Substitutions in a nanobody directed at acyl carrier protein

The target is acyl carrier protein from Bdellovibrio bacteriovorus.

Target sequence: MAIHPKVKDIIVEQLGVDPDKVKAEASFIDDLGADSLDIVELVMAMEEEFDLEIPDEDAEKLKTVQDVASYLEKKGKA

Starting nanobody (VHH), numbered sequentially along the chain: EVQLVESGGGLVQPGGSLRLSCAASGFTISNSIMSWVRQAPGKGLEWIGRISDNGRLKYNPSLKSLVTISRDNSKNTLYLQMNSLRAEDTATYYCARHEIDEDYPYRREHVTIYWGQGTTVTVSS

Computed backbone of the complex, before any changes:
């Protein structure tokens, strides 16, 4: 499953994880080890890169890498 | 009440090593996101690194080779080990606790930061 390169780059940078672990089904918290502050920073980084606002109600649904990729695609940003 | 008390600062020669401590009270350090930040005289704050509640470490890339963050959960204490110190590492060093507002968990403006008083490190040739 293909992941937008910018999305993957942001995840690797923000979480400091091996790029090979950034798979579509990977959970930010359970699989990639993100803490609550990492999630805040990750959401902010996505908003900045893709020039959009992600409301809290949407952000809470973004549990996996695929969730973010699908959300950005739905918003016409990736 | 939340309190953070840094200690271990002082005068050290260039090339030396120093371990700073941050004794925490009013909360459990192992359940918290903790960081070290420093401020050189007349300069802004410089983030050093962070330890997550799950123990994951994240460091400022420019400082990563010089510092190690650790904690002792039985003593509720955070540590910063610094090696190969240089005059430019002269600063006041602060520990900090980050508290996320569970009602607004995805916005930085709703993150509360509790600061310690700081401990001063002077690296003098």
């Amino acid at each position: 499953m293909a992941i937008h390169p910018k999305v993957k780059d942001i995840i690797v940078e923000q979480l400091g994880v091996d790029p090979d672990k950034v798979k579509a089904e990977a959970s930010f918290i359970d699989d990639l080890g993100a803490d609550s502050l990492d999630i805040v920073e990750l959401v902010m980084a996505m908003e900045e890169e893709f020039d959009l606002e992600i409301p809290d109600e949407d952000a809470e649904k973004l549990k996996t890498v695929q969730d973010v990729a699908s959300y950005l695609e739905k918003k016409g940003k990736a | 009440e939340v309190q953070l008390v840094e200690s271990g600062g002082g005068l050290v020669q260039p090339g030396g090593s120093l371990r700073l401590s941050c004794a925490a009270s009013g909360f459990t350090i192992s359940n918290s996101i903790m960081s070290w930040v420093r401020q050189a005289p007349g300069k802004g704050l410089e983030w050093i690194g962070r330890i997550s509640d799950n123990g994951r470490l994240k460091y400022n890339p420019s400082l990563k080779s010089l510092v190690t963050i650790s904690r002792d959960n039985s003593k509720n204490t955070l540590y910063l080990q610094m090696n190969s110190l240089r005059a430019e590492d002269t600063a006041t060093y602060y520990c900090a606790r980050h508290e996320i507002d569970e009602d607004y968990p995805y916005r930085r403006e709703h993150v509360t930061i509790y600061w310690g008083q700081g401990t001063t490190v002077t690296v003098s040739s």

All structures and binding effects described here are computational predictions, not measurements.

Trial 1. M34→L, in the binder's CDR1, is predicted to be helpful. The starting design cannot be placed reliably on the target, whereas the variant can. L34 makes no consistent contact with the target, so the benefit may be indirect, perhaps through the way leucine supports the loop. This variant becomes the current lead.

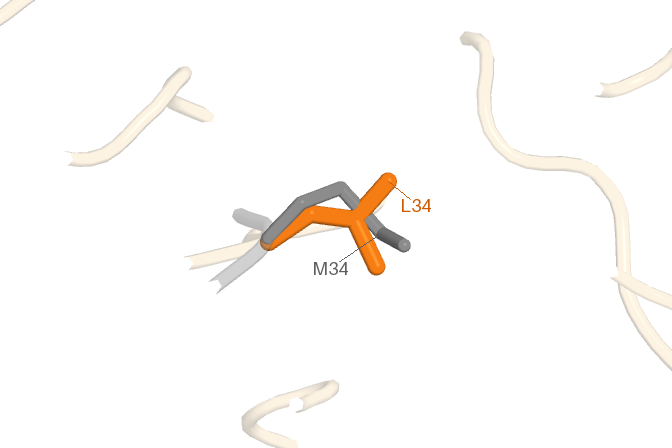
Close-up of M34→L, with the old side chain in gray and the new in orange; target residues, blue in these close-ups, are too distant to appear here. Only one of the repeated predictions is pictured each time, with dashes for its possible hydrogen bonds; the text follows the consensus of the predictions, so the two can differ.

Trial 2. I100→H, in CDR3, is disfavored by the calculation. In the current lead, I100 rests against target S36 and L37, and with histidine no dependable binding mode emerges. A polar ring is probably a poorer partner for the target leucine than an aliphatic side chain.

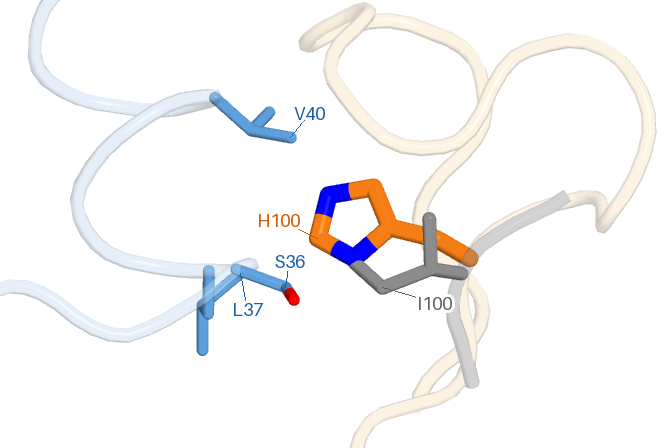
I100→H, overlaid on the earlier design's pose, with target S36, L37 and V40.

Trial 3. D103→H, in CDR3, is predicted to be harmless but brings no clear gain. Both side chains only graze target D56. Binder K58 acquires a hydrogen bond to the backbone of target Q14, without evident benefit, and the substitution is not kept.

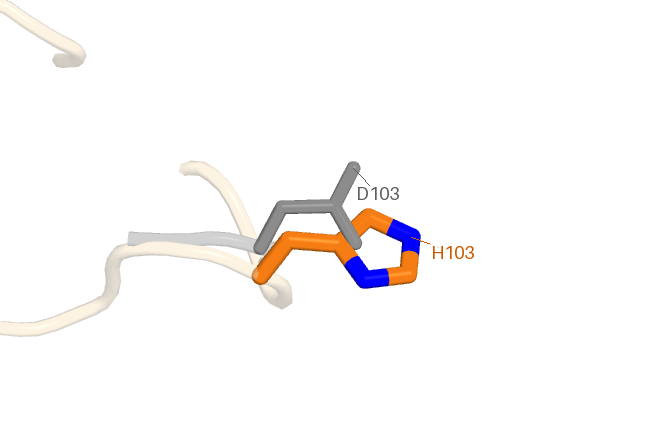
D103→H, with no target residue near enough to be shown.

Trial 4. With I100→P, the modelled interface deteriorates. Proline keeps the contact with target S36 but loses L37, and the binder shifts. Binder I33 now meets target D35, R50 forms a salt bridge with target E41, and R56 hydrogen-bonds to the backbone of target L15. In exchange, binder D53 loses its hydrogen bond to target S36, and Y106 leaves target D56 and A59. Both replacements at position 100 suggest that isoleucine's fit against L37 matters.

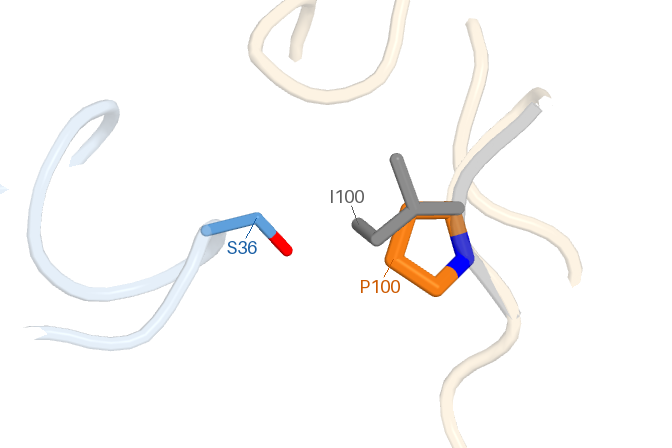
I100→P beside target S36, with the old binder overlaid on the new pose.

Trial 5. Y106→V, in CDR3, is expected to reduce affinity. The tyrosine lies against target I39, D56, A59 and E60, whereas the valine variant has no well-defined placement. A short, branched side chain probably cannot span this patch of mixed nonpolar and acidic residues.

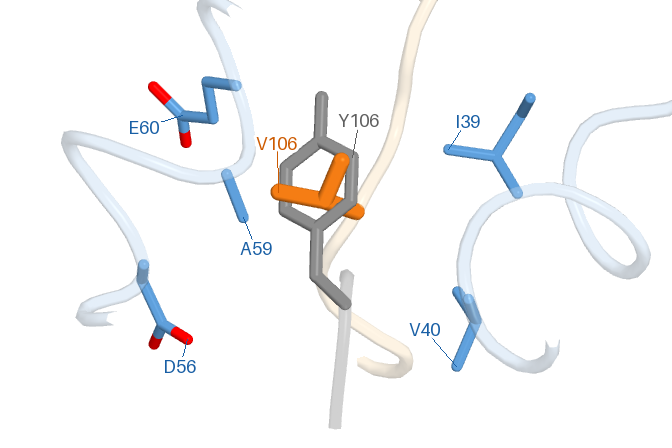
Y106→V with target I39, V40, D56, A59 and E60.

Trial 6. Y106→F is predicted to diminish binding. Phenylalanine preserves the ring that could cover target I39 and A59, yet the binding mode becomes uncertain. This implicates the tyrosine hydroxyl, which may suit the acidic edge of the patch, although no specific hydrogen bond is evident.

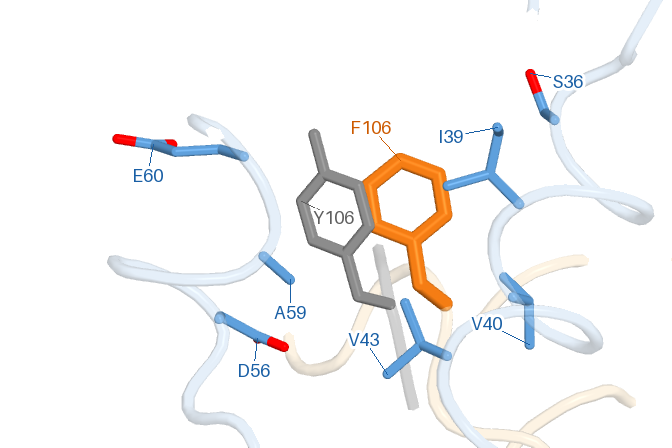
Y106→F, overlaid on the earlier design's pose, with target residues including I39, D56, A59 and E60.

Trial 7. The calculation strongly disfavors R50→I, in CDR2. The arginine forms salt bridges with target D35 and D38 while leaning on L37, and without it the binder finds no convincing position. Isoleucine offers nonpolar surface but neither the reach nor the charge, so loss of the salt bridges is the likely cause.

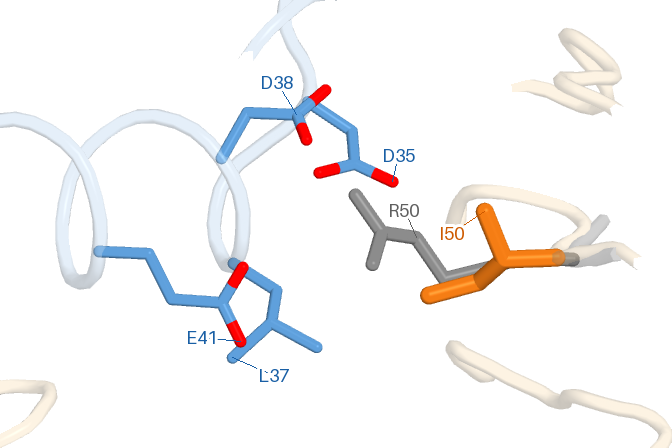
R50→I, overlaid on the earlier design's pose, with target D35, L37, D38 and E41.

Trial 8. H98→Y, in CDR3, leaves predicted binding essentially unchanged. Either ring sits against target L37, and the larger one gains no further partner. The current lead retains histidine.

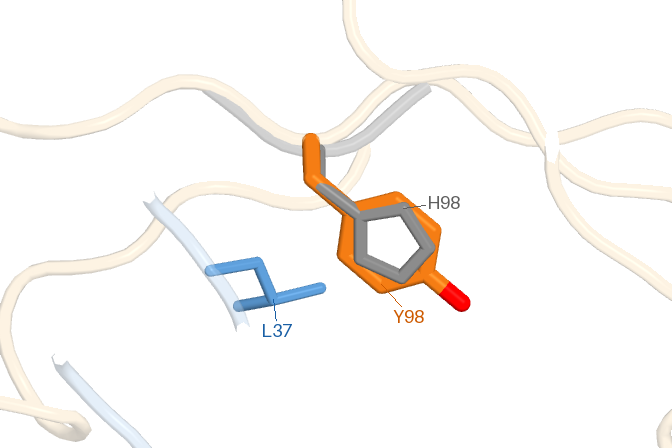
H98→Y beside target L37.

Trial 9. Y106→E is predicted to be harmful. The tyrosine's contacts with target I39, D56, A59 and E60 give way to an unresolved binding mode. Repulsion from D56 and E60 may contribute, but the uncharged replacements also fare poorly, so loss of the tyrosine's particular fit is the simpler explanation.

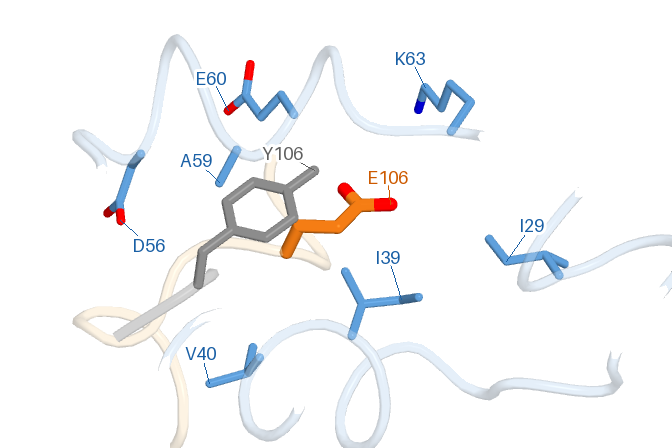
Y106→E with target residues including I39, D56, A59, E60 and K63.

Trial 10. R108→M, in CDR3, is predicted to boost binding. Arginine contacts target V40 and M44, and methionine keeps both while extending to E41. Elsewhere, binder R50 gains a salt bridge with target E41, and K58 a hydrogen bond to the backbone of target Q14. A flexible, uncharged side chain plausibly suits the nonpolar helical surface of V40 and M44 better than a charged one. The substitution joins M34→L in the current lead.

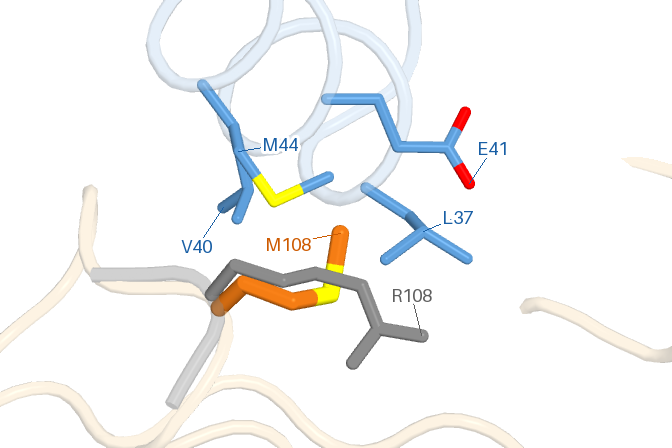
R108→M with target L37, V40, E41 and M44.

Trial 11. E102→D, in CDR3, is neutral in the calculation. Neither residue engages the target persistently, and shortening the side chain preserves its charge. The substitution is not carried forward.

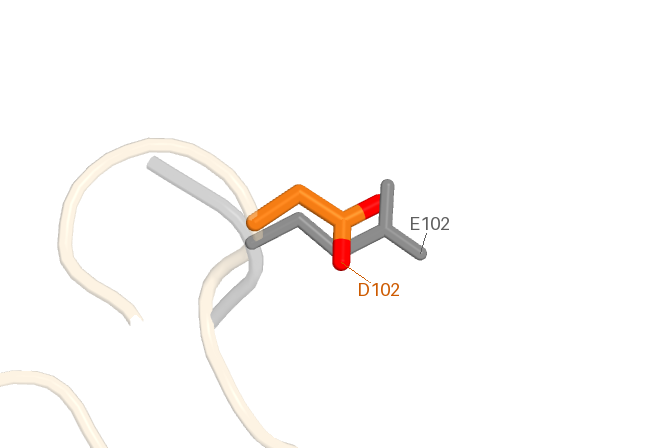
E102→D, with no target residue close enough to be drawn.

Trial 12. S52→G + D103→Y, in CDR2 and CDR3 respectively, is expected to enhance affinity greatly. S52 contacts and hydrogen-bonds to target D35, which glycine scarcely reaches. However, neighboring binder residues gain hydrogen bonds to the target backbone: D53 to S36, and N54 to G33 and A34. Y103, like the aspartate before it, only brushes target D56, and binder R107 loses its salt bridge to that residue. Glycine may let CDR2 settle against the target loop, but neither substitution is tested alone, so the credit cannot be assigned. Both enter the current lead.

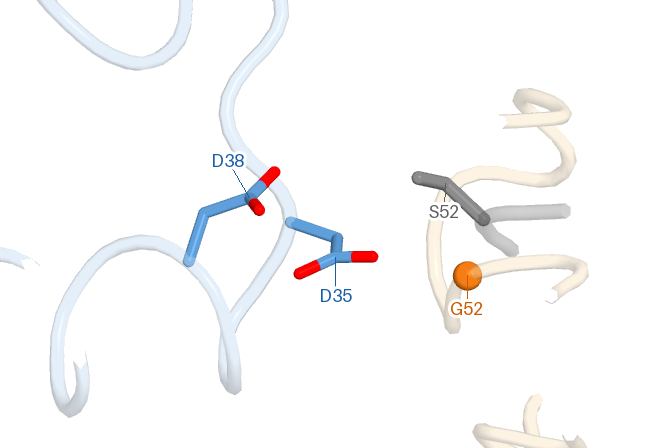
S52→G with target D35 and D38.

Trial 13. With D53→G, in CDR2, the modelled interface deteriorates sharply. The aspartate hydrogen-bonds to both the side chain and backbone of target S36, whereas glycine makes no lasting contact. Binder N54 also loses its hydrogen bond to target A34 and its contact with D35, and binder K58 loses its salt bridge with target D38. Binder R107 regains its salt bridge with target D56. D53 appears to anchor CDR2, a role that outweighs its proximity to the similarly charged D35.

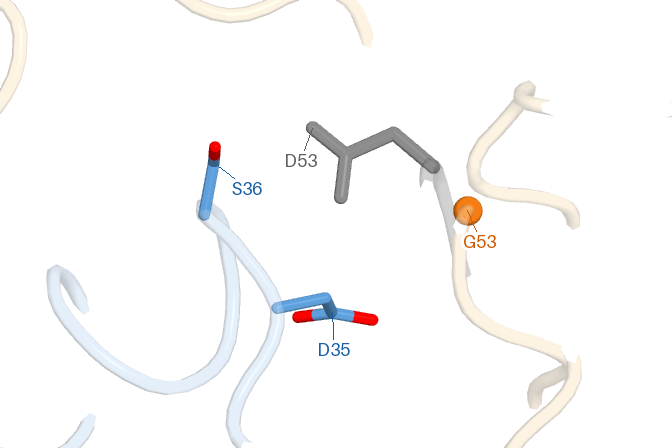
D53→G with target D35 and S36.

Trial 14. Y106→I is predicted to be very harmful. Isoleucine still touches target D56 and A59 but no longer reaches I39 or E60. Binder M108 loses contact with target L37, while R107 trades its packing against target D56 for a salt bridge. The reduced coverage again suggests that this patch needs the full tyrosine side chain.

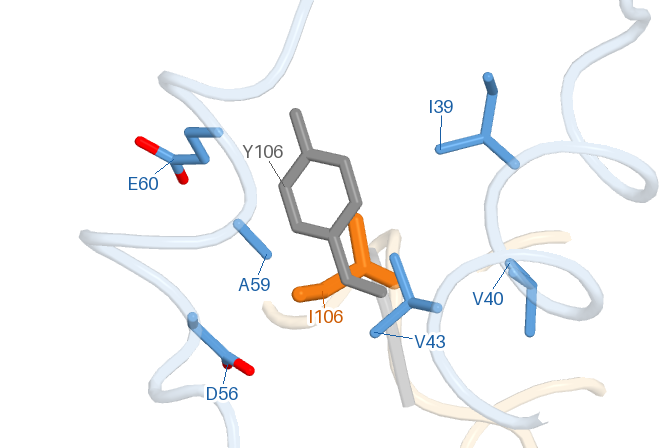
Y106→I with target I39, V40, V43, D56, A59 and E60.

Trial 15. V111→K, in CDR3, is expected to reduce affinity. Lysine contacts target L37 as valine does, but binder I100 and M108 both lose their hold on that residue. A long, charged side chain probably disturbs the nonpolar cluster around the leucine, and valine is retained.

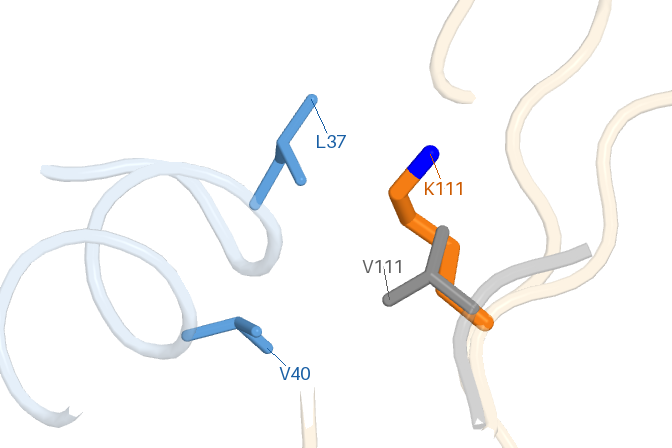
V111→K with target L37 and V40.

Trial 16. P105→Y, in CDR3, is disfavored by the calculation. Proline makes only glancing contact with target V40 and D56, whereas tyrosine hydrogen-bonds to target S36 and, through its own backbone, to D56. Binder R107 switches from packing against D56 to a salt bridge with it. These contacts do not explain the decline, although proline may help to hold the loop in shape. The current lead is unchanged.

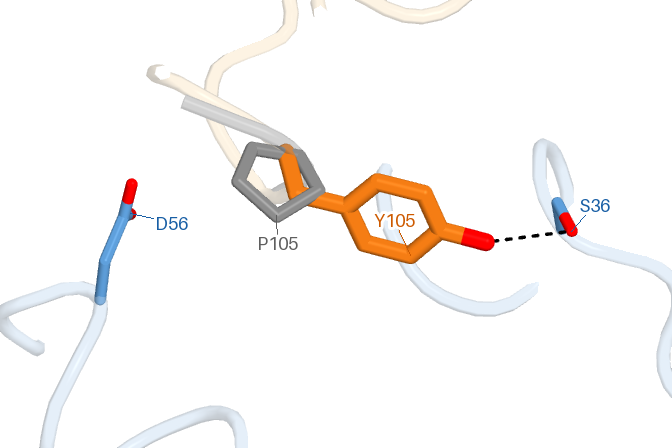
P105→Y with target S36 and D56.

The best design overall is that of trial 12, which carries M34→L + S52→G + D103→Y + R108→M. The calculation favors it by a wide margin over the starting nanobody, with moderate confidence in the modelled interface.

Final sequence: EVQLVESGGGLVQPGGSLRLSCAASGFTISNSILSWVRQAPGKGLEWIGRIGDNGRLKYNPSLKSLVTISRDNSKNTLYLQMNSLRAEDTATYYCARHEIDEYYPYRMEHVTIYWGQGTTVTVSS

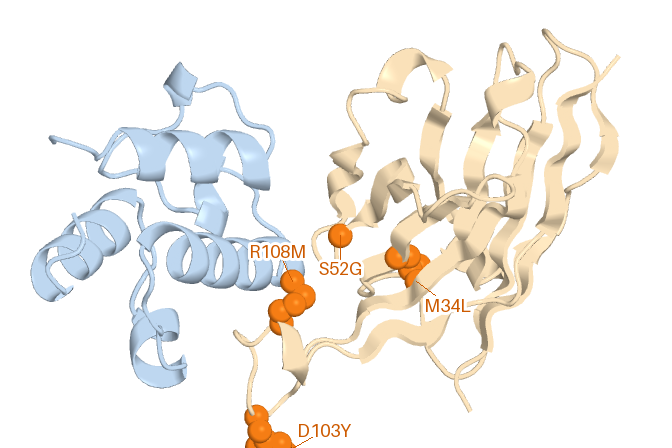
The whole final complex, with the target in pale blue, the binder in pale orange and the side chains that differ from the start as orange spheres.

Against this target, the predictions favor a binder that covers a nonpolar helical surface and complements the acidic residues beside it. Target L37 is central, contacted by binder I33, R50, H98, I100, M108 and V111. Nonpolar side chains are preferred here: isoleucine at 100, valine at 111 and methionine at 108, which also covers target V40 and M44. Position 98 accepts histidine or tyrosine. At 106, tyrosine spans target I39, D56, A59 and E60 and is favored over every alternative tried, even phenylalanine.

The favored polar contacts come largely from CDR2. Arginine at 50 pairs with target D35, D38 and E41, supported by binder K58 at D38. Aspartate at 53 hydrogen-bonds to target S36, and binder N54 to the backbone of the adjoining loop. In CDR3, R107 adds a salt bridge with target E47, although it is never varied. Binder L34, P105 and the combination of G52 with Y103 are also favored, despite little direct contact.

The predictions argue against removing the charge at binder position 50 or the side chain at 53, replacing Y106, or placing histidine or proline at 100, tyrosine at 105 or lysine at 111. An added polar contact is not sufficient in itself: the salt bridge between binder R107 and target D56 returns in several disfavored variants and is absent from the best design.